# A nanobody against an anti-sigma factor antagonist

A threonine with an accessible backbone marks this site on an anti-sigma factor antagonist from Streptosporangiales. The starting nanobody hydrogen-bonds to that backbone and covers the largely nonpolar helical surface beside it. All structures and binding effects here come from a model, and none has been measured.

Target sequence: MDVLEMTRHRHGESIVVSLAGEVDVDNASKVRKCLDEAAESPGSRLVVDLSNLTFIDTTGLGVLVRLLASLRERDGTMSLVAPDGQVLRRLRRTNLAPLFPIFDTLSQALD

Starting nanobody: QLQLVESGGGLVQAGGSLRLSCTASGFGNTMGWFRQGPGKEREFVASIILSIDLPYYADSVKGRFTISRDNAKNTLYLQMNSLKSEDTAVYYCATPKQNPGLGYDIRDYTYWGKGTRVTVSS

Co-folded model of the target and the binder:
Amino acid sequence: MDVLEMTRHRHGESIVVSLAGEVDVDNASKVRKCLDEAAESPGSRLVVDLSNLTFIDTTGLGVLVRLLASLRERDGTMSLVAPDGQVLRRLRRTNLAPLFPIFDTLSQALD
Amino acid sequence: QLQLVESGGGLVQAGGSLRLSCTASGFGNTMGWFRQGPGKEREFVASIILSIDLPYYADSVKGRFTISRDNAKNTLYLQMNSLKSEDTAVYYCATPKQNPGLGYDIRDYTYWGKGTRVTVSS
Repeated sequence: MDVLEMTRHRHGESIVVSLAGEVDVDNASKVRKCLDEAAESPGSRLVVDLSNLTFIDTTGLGVLVRLLASLRERDGTMSLVAPDGQVLRRLRRTNLAPLFPIFDTLSQALD
Repeated sequence: QLQLVESGGGLVQAGGSLRLSCTASGFGNTMGWFRQGPGKEREFVASIILSIDLPYYADSVKGRFTISRDNAKNTLYLQMNSLKSEDTAVYYCATPKQNPGLGYDIRDYTYWGKGTRVTVSS
């Protein structure tokens, strides 16, 4: 059974990818592929909505950080929607939270 | 207070390999390797975010150099393969005072070792 759902849509100049469920070593490559496809164009504005994600391991966090580096090389941006909860707590414990603009809600990230 | 000691430098022929070590009284979550060649400014070589084991490399060394850590020995490594004469430099291990993002910006680094010299002969 698939414990991860991924959806993608455009909102204005931003591409929103929403992740629901759990990200771990078993599905991190699918997440990477989805995000890479969403951020193909130079100058991409990517918003990754983690509000329905219940778990992310260090492999999944690595996918996010590597994509941020790739986007910066192409003059793109990446922000996260991560409300108070386990995912935000993990980003803070690993000292990764300061790397990203982090918003409580998708509407805030799209403002 | 924080002390960083590099070792493992030496003379090596082009095409050869060398492994540098950095020992520290404590590592930050991000550690970096920098180098300064003759007549040049100190430049970024590699960094690592230790909490997730995520390396980042300068383009000039990508595919040839590998940054890593031995958790049991509190030692940071730089494995340098396929060395070229332009890799000749004093190599520095460094750590930032605050979170440096991906860790490529020398301006974020506050604590530096004394360096270890690498000479690559042609």

Residues are numbered sequentially along each chain, not by an antibody scheme. At the start, binder Asn29 and Ser51 bond to the backbone of that threonine, target Thr94, while binder Ile49, Ile52, Leu54 and Leu102 rest on the helices. Each variant is made from, and compared with, the best design so far, called the reference.

## CDR3 and the flank of CDR2

What does Pro100Arg do in the binder's third recognition loop, CDR3? Predicted binding stays about the same, and the reference stands. The proline has no lasting contact with the target, and the arginine only grazes target Leu99, a nonpolar residue with nothing to offer its charge.

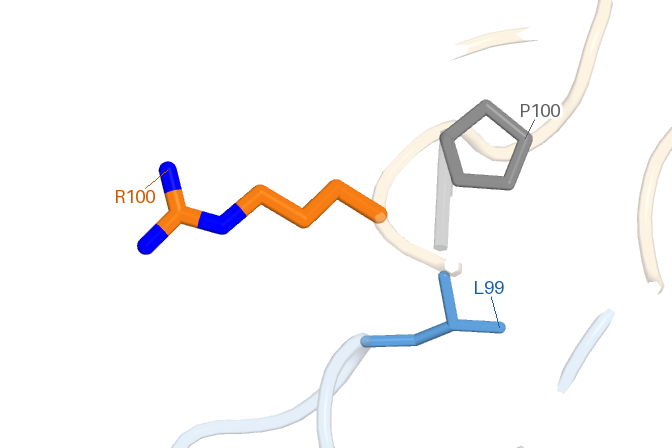
Pro100Arg near target Leu99, with the old side chain gray, the new one orange and the target residue blue. Each close-up shows one of several predicted models, with close polar atoms joined by dashes; only those that persist from model to model count as bonds in the text.

How does Asn99Leu fare next door? It is predicted to boost binding, and this variant becomes the reference. Binder position 99 trades a hydrogen bond to the backbone of target Asn95 for packing against target Pro98, and binder Leu102 gains contact with target Leu68. The added nonpolar contact plausibly outweighs a bond that water could also supply.

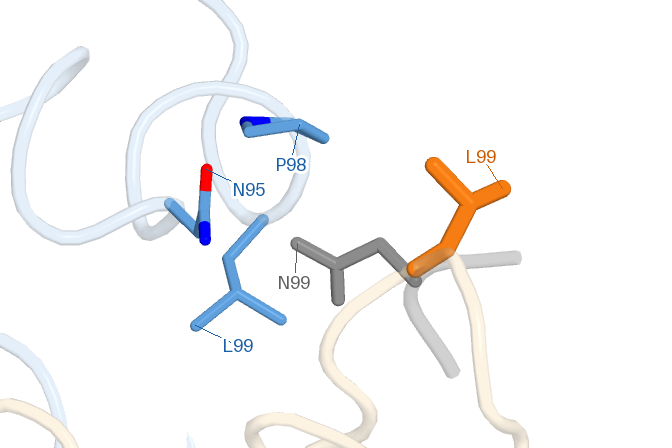
The binder's Asn99Leu mutation beside target Asn95, Pro98 and Leu99.

What follows when Tyr56Phe removes a hydroxyl on the flank of CDR2? The model predicts a boost in binding, so the mutation is carried forward. Both rings only brush target Val65, Arg66 and Ala69, which leaves the gain unexplained by contacts.

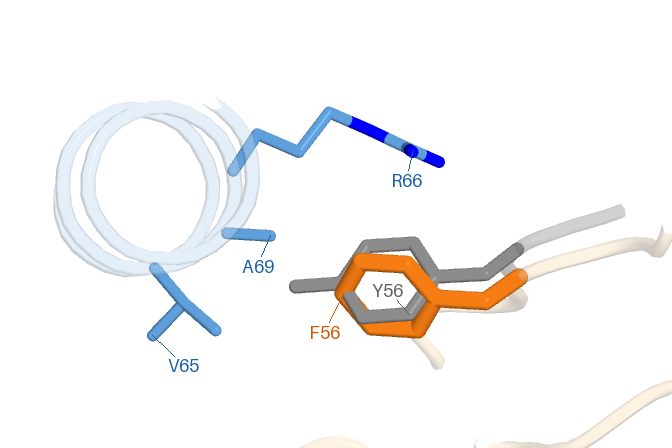
Tyr56Phe with target Val65, Arg66 and Ala69.

Back in CDR3, what comes of Gly101Val? This mutation is expected to boost binding and joins the reference. Valine, like glycine, makes only glancing contact with target Leu99. It may help by limiting the loop's flexibility, though the contacts themselves show no cause.

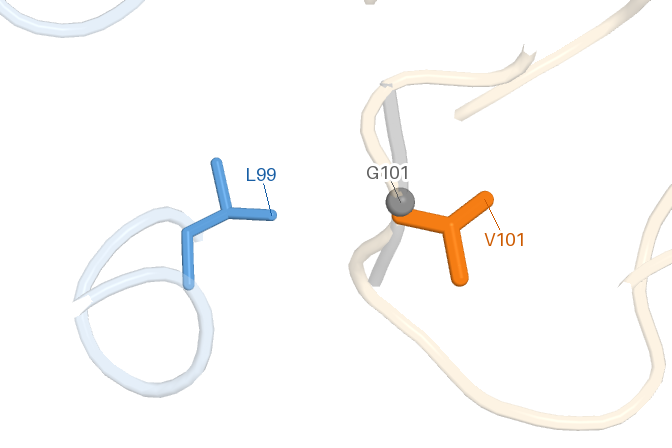
Gly101Val next to target Leu99.

## The patch around target Ala69

How does the binder respond to an aromatic ring, with Leu102Phe? Computed binding is essentially unchanged, and leucine stays. In the reference it lies against target Ala69, Arg72 and Leu99. Phenylalanine keeps Ala69 and Leu99 but exchanges Arg72 for Val65 and Leu68, apparently an even trade.

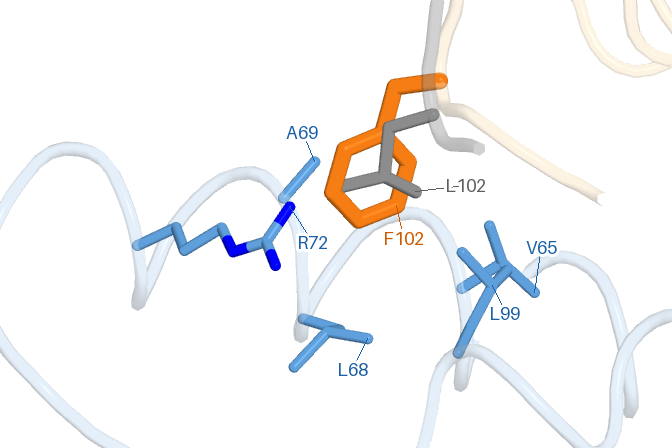
Leu102Phe among target Val65, Leu68, Ala69, Arg72 and Leu99.

And to a charge at the same position, with Leu102Arg? This is predicted to diminish binding sharply and is not kept. Arginine holds none of leucine's contacts, and binder Pro100, which by now touches the target, comes away from target Asn95 and Pro98. New contacts of binder Leu99 with target Leu99 and binder Val101 with target Arg72 do not compensate. A positive charge probably suits neither the nonpolar patch nor the target arginine beside it.

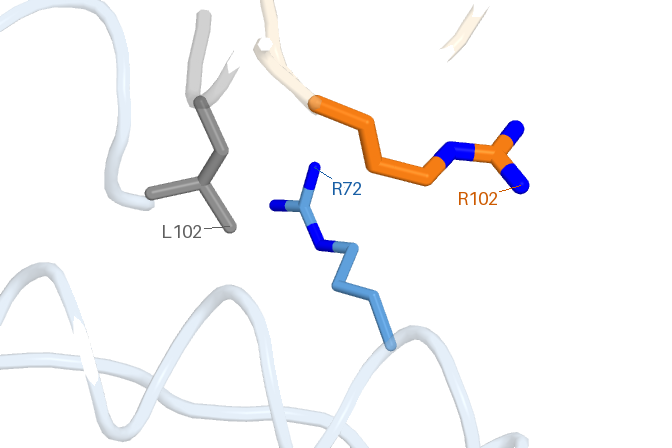
Leu102Arg near target Arg72, with the old binder laid onto the new pose.

## CDR2 against the helices

What happens with Ile52His, in the middle of CDR2? The model expects it to diminish binding greatly, so isoleucine remains. That side chain nestles among target Thr58, Leu61, Thr94 and Leu96, whereas the histidine variant cannot be placed reliably. A flat, polar ring may fit this pocket poorly, but there are no dependable new contacts to check.

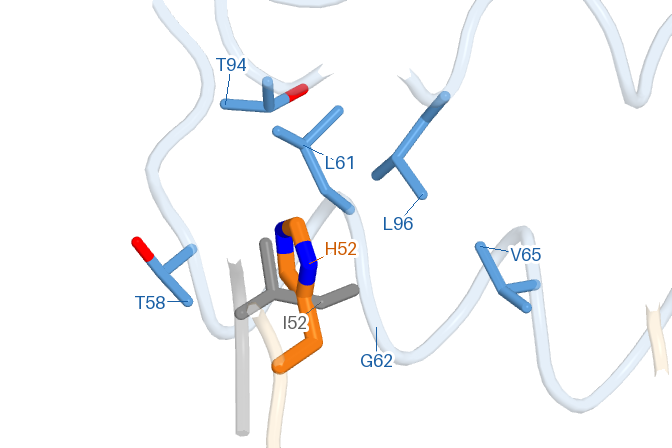
Ile52His with target Thr58, Leu61, Gly62, Val65, Thr94 and Leu96.

Does replacing a ring with an acid, in Phe56Asp, change anything? Predicted binding hardly moves, and the reference keeps phenylalanine. The ring now rests on target Ala69, while aspartate merely skims target Arg66, and binder Pro100 loses contact with target Asn95 and Leu99. Position 56 therefore seems not to need a ring, and greater hydrophobicity alone is a poor explanation for the earlier gain there.

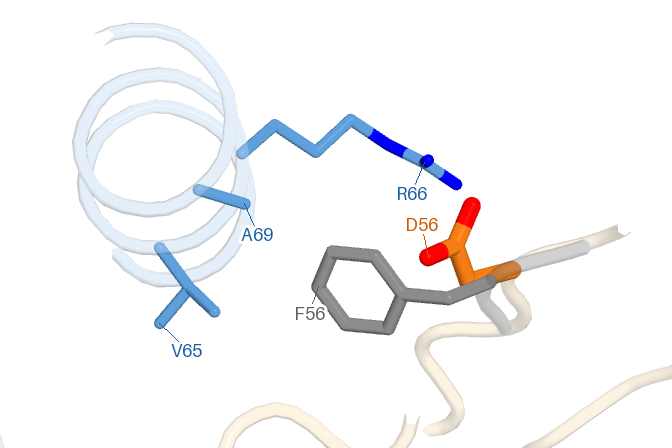
Phe56Asp beside target Val65, Arg66 and Ala69.

What is the effect of Ile52Leu, which swaps one isomer for another? It is predicted to diminish binding severely and is set aside. Leucine still meets target Thr58, Leu61 and Leu96 but touches Val65 in place of Thr94, and binder Pro100 parts from target Leu99. Since size and hydrophobicity scarcely change, the pocket appears sensitive to where the side chain branches.

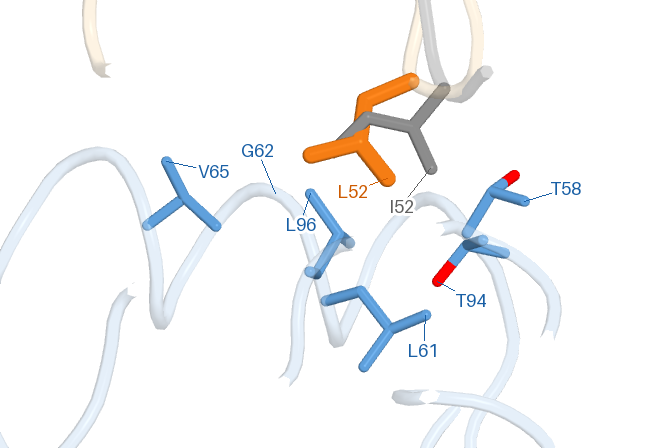
Ile52Leu amid target Thr58, Leu61, Gly62, Val65, Thr94 and Leu96.

Further along CDR2, how does Leu54Tyr compare? Modelled binding is about level with the reference, which stays in place. Either side chain covers target Gly62, Val65 and Arg66. Binder Ile49 and Ile52 gain packing against target Val65, perhaps offsetting the loss of binder Pro55's backbone hydrogen bond to target Arg66 and of binder Pro100's contact with target Asn95.

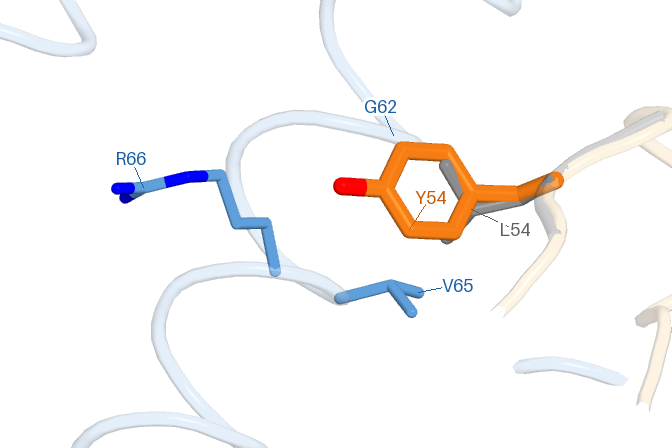
Leu54Tyr over target Gly62, Val65 and Arg66.

## The rim of the interface

What does Tyr104Asp bring to the edge of CDR3? The mutation is predicted to diminish binding, so tyrosine is retained. The ring only lightly touches target Ala69 and Arg72, but aspartate puts a negative charge close to target Glu73. Repulsion is a likely cause, and binder Phe56 also loses its packing against target Ala69.

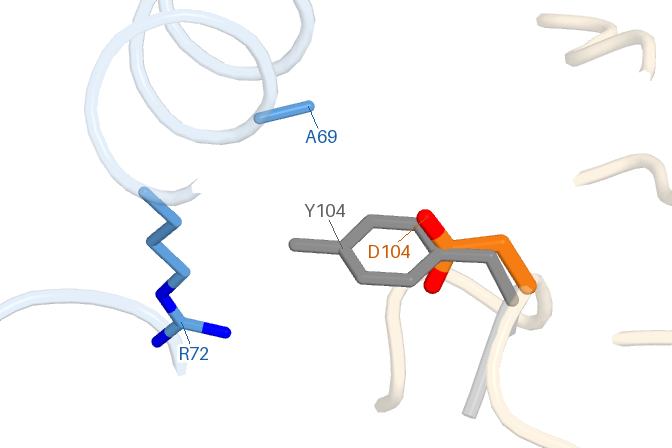
Tyr104Asp near target Ala69 and Arg72.

Over in CDR1, where does Asn29Thr lead? It leaves predicted binding much as it was and is not adopted. Threonine keeps asparagine's contact with target Asn95 but lacks its hydrogen bond to the backbone of target Thr94, which suggests that this bond adds little.

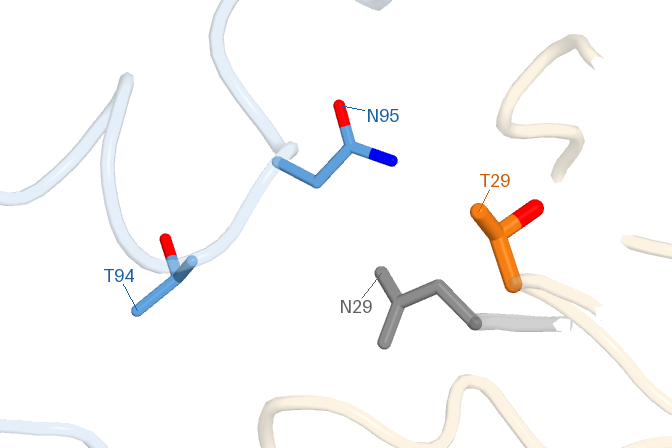
Asn29Thr beside target Thr94 and Asn95.

## From target Val65 across to Thr94

How does shifting a branch point, with Leu54Ile, play out? It is predicted to diminish binding by a wide margin, and leucine stays. Isoleucine still contacts target Gly62 and Arg66 but misses Val65, which both leucine and tyrosine reach. Branching right next to the backbone may keep the side chain from lying across this helix.

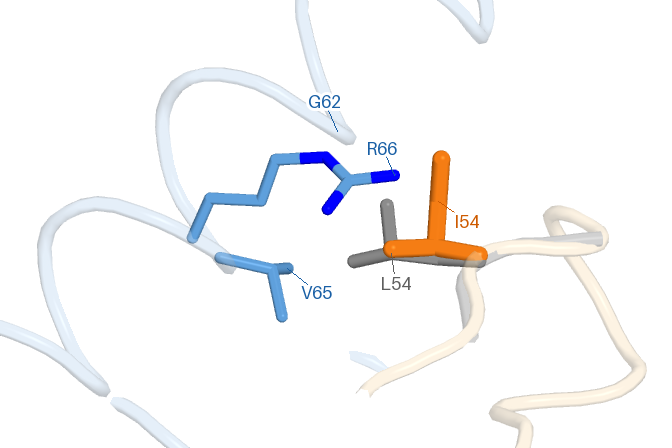
Leu54Ile with target Gly62, Val65 and Arg66.

What about a larger nonpolar side chain, as in Ile52Phe? Computed binding is strongly diminished, leaving the reference as it is. Isoleucine's fit against target Thr58, Leu61, Thr94 and Leu96 gives way to a complex with no trustworthy arrangement. Taken with histidine and leucine, this suggests that shape matters here and hydrophobicity is not enough.

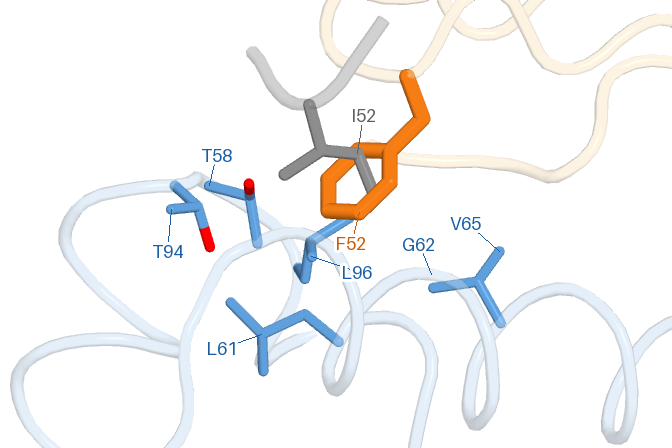
Ile52Phe among target Thr58, Leu61, Gly62, Val65, Thr94 and Leu96.

What if Asn29Gly removes a side chain altogether? No appreciable change in binding is predicted, and asparagine remains. Glycine gives up both the bond to target Thr94 and the contact with target Asn95, and binder Ile52 loses touch with target Leu61. As with threonine, the result implies that little depends on binder position 29.

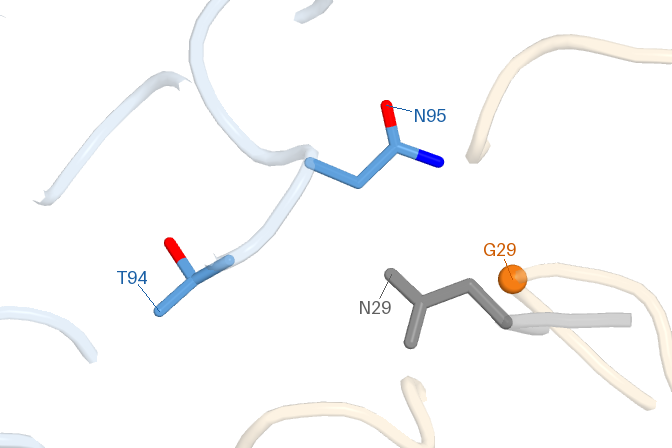
Asn29Gly next to target Thr94 and Asn95.

At the base of CDR2, what does Ile49Leu do? It is predicted to boost binding and enters the reference. Isoleucine at this stage only brushes target Val65 and Leu96, and leucine adds an equally faint touch on target Leu99. Meanwhile binder Asn29 loses its bond to target Thr94, and binder Pro100 its packing against target Asn95 and Leu99. These contacts do not account for the gain.

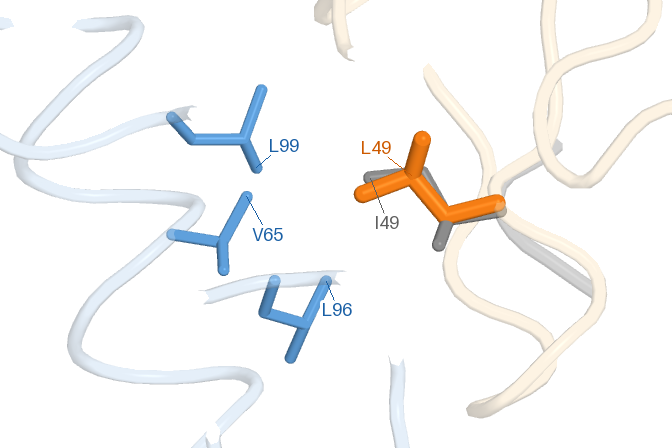
Ile49Leu near target Val65, Leu96 and Leu99.

## The whole interface

The best design combines Ile49Leu, Tyr56Phe, Asn99Leu and Gly101Val. Together they are predicted to boost binding greatly over the start, with moderate confidence in the modelled interface.

Final nanobody: QLQLVESGGGLVQAGGSLRLSCTASGFGNTMGWFRQGPGKEREFVASILLSIDLPFYADSVKGRFTISRDNAKNTLYLQMNSLKSEDTAVYYCATPKQLPVLGYDIRDYTYWGKGTRVTVSS

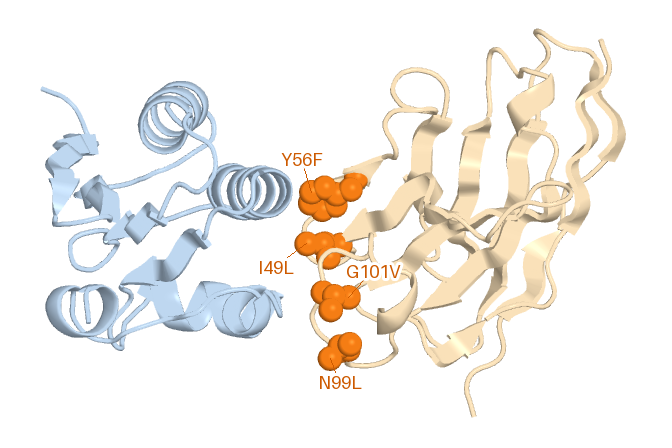
The final complex, with the target pale blue, the binder pale orange and the side chains that differ from the start as orange spheres.

The predictions favor a binder whose CDR2 closely matches the target's helices. Binder position 52 calls for isoleucine in the pocket formed by target Thr58, Leu61, Thr94 and Leu96. Position 54 suits leucine or tyrosine, which reach target Val65 as well as Gly62 and Arg66. In CDR3, position 102 needs a sizeable nonpolar side chain, leucine or phenylalanine, against target Ala69 and Leu99. Hydrogen bonds from binder Ser51 to the backbone of target Thr94, and from the backbone of binder Pro55 to target Arg66, accompany this core, though neither binder residue is varied here.

Around the core, the model prefers Leu49, Leu99 and Val101 in the binder, and phenylalanine over tyrosine at 56, where aspartate does about as well as phenylalanine. None of these is a main contact in the final complex, so their benefit may be indirect. Binder positions 29 and 100 tolerate the mutations tried. The predictions argue against rings or leucine at 52, isoleucine at 54, arginine at 102, and a negative charge at 104 beside target Glu73.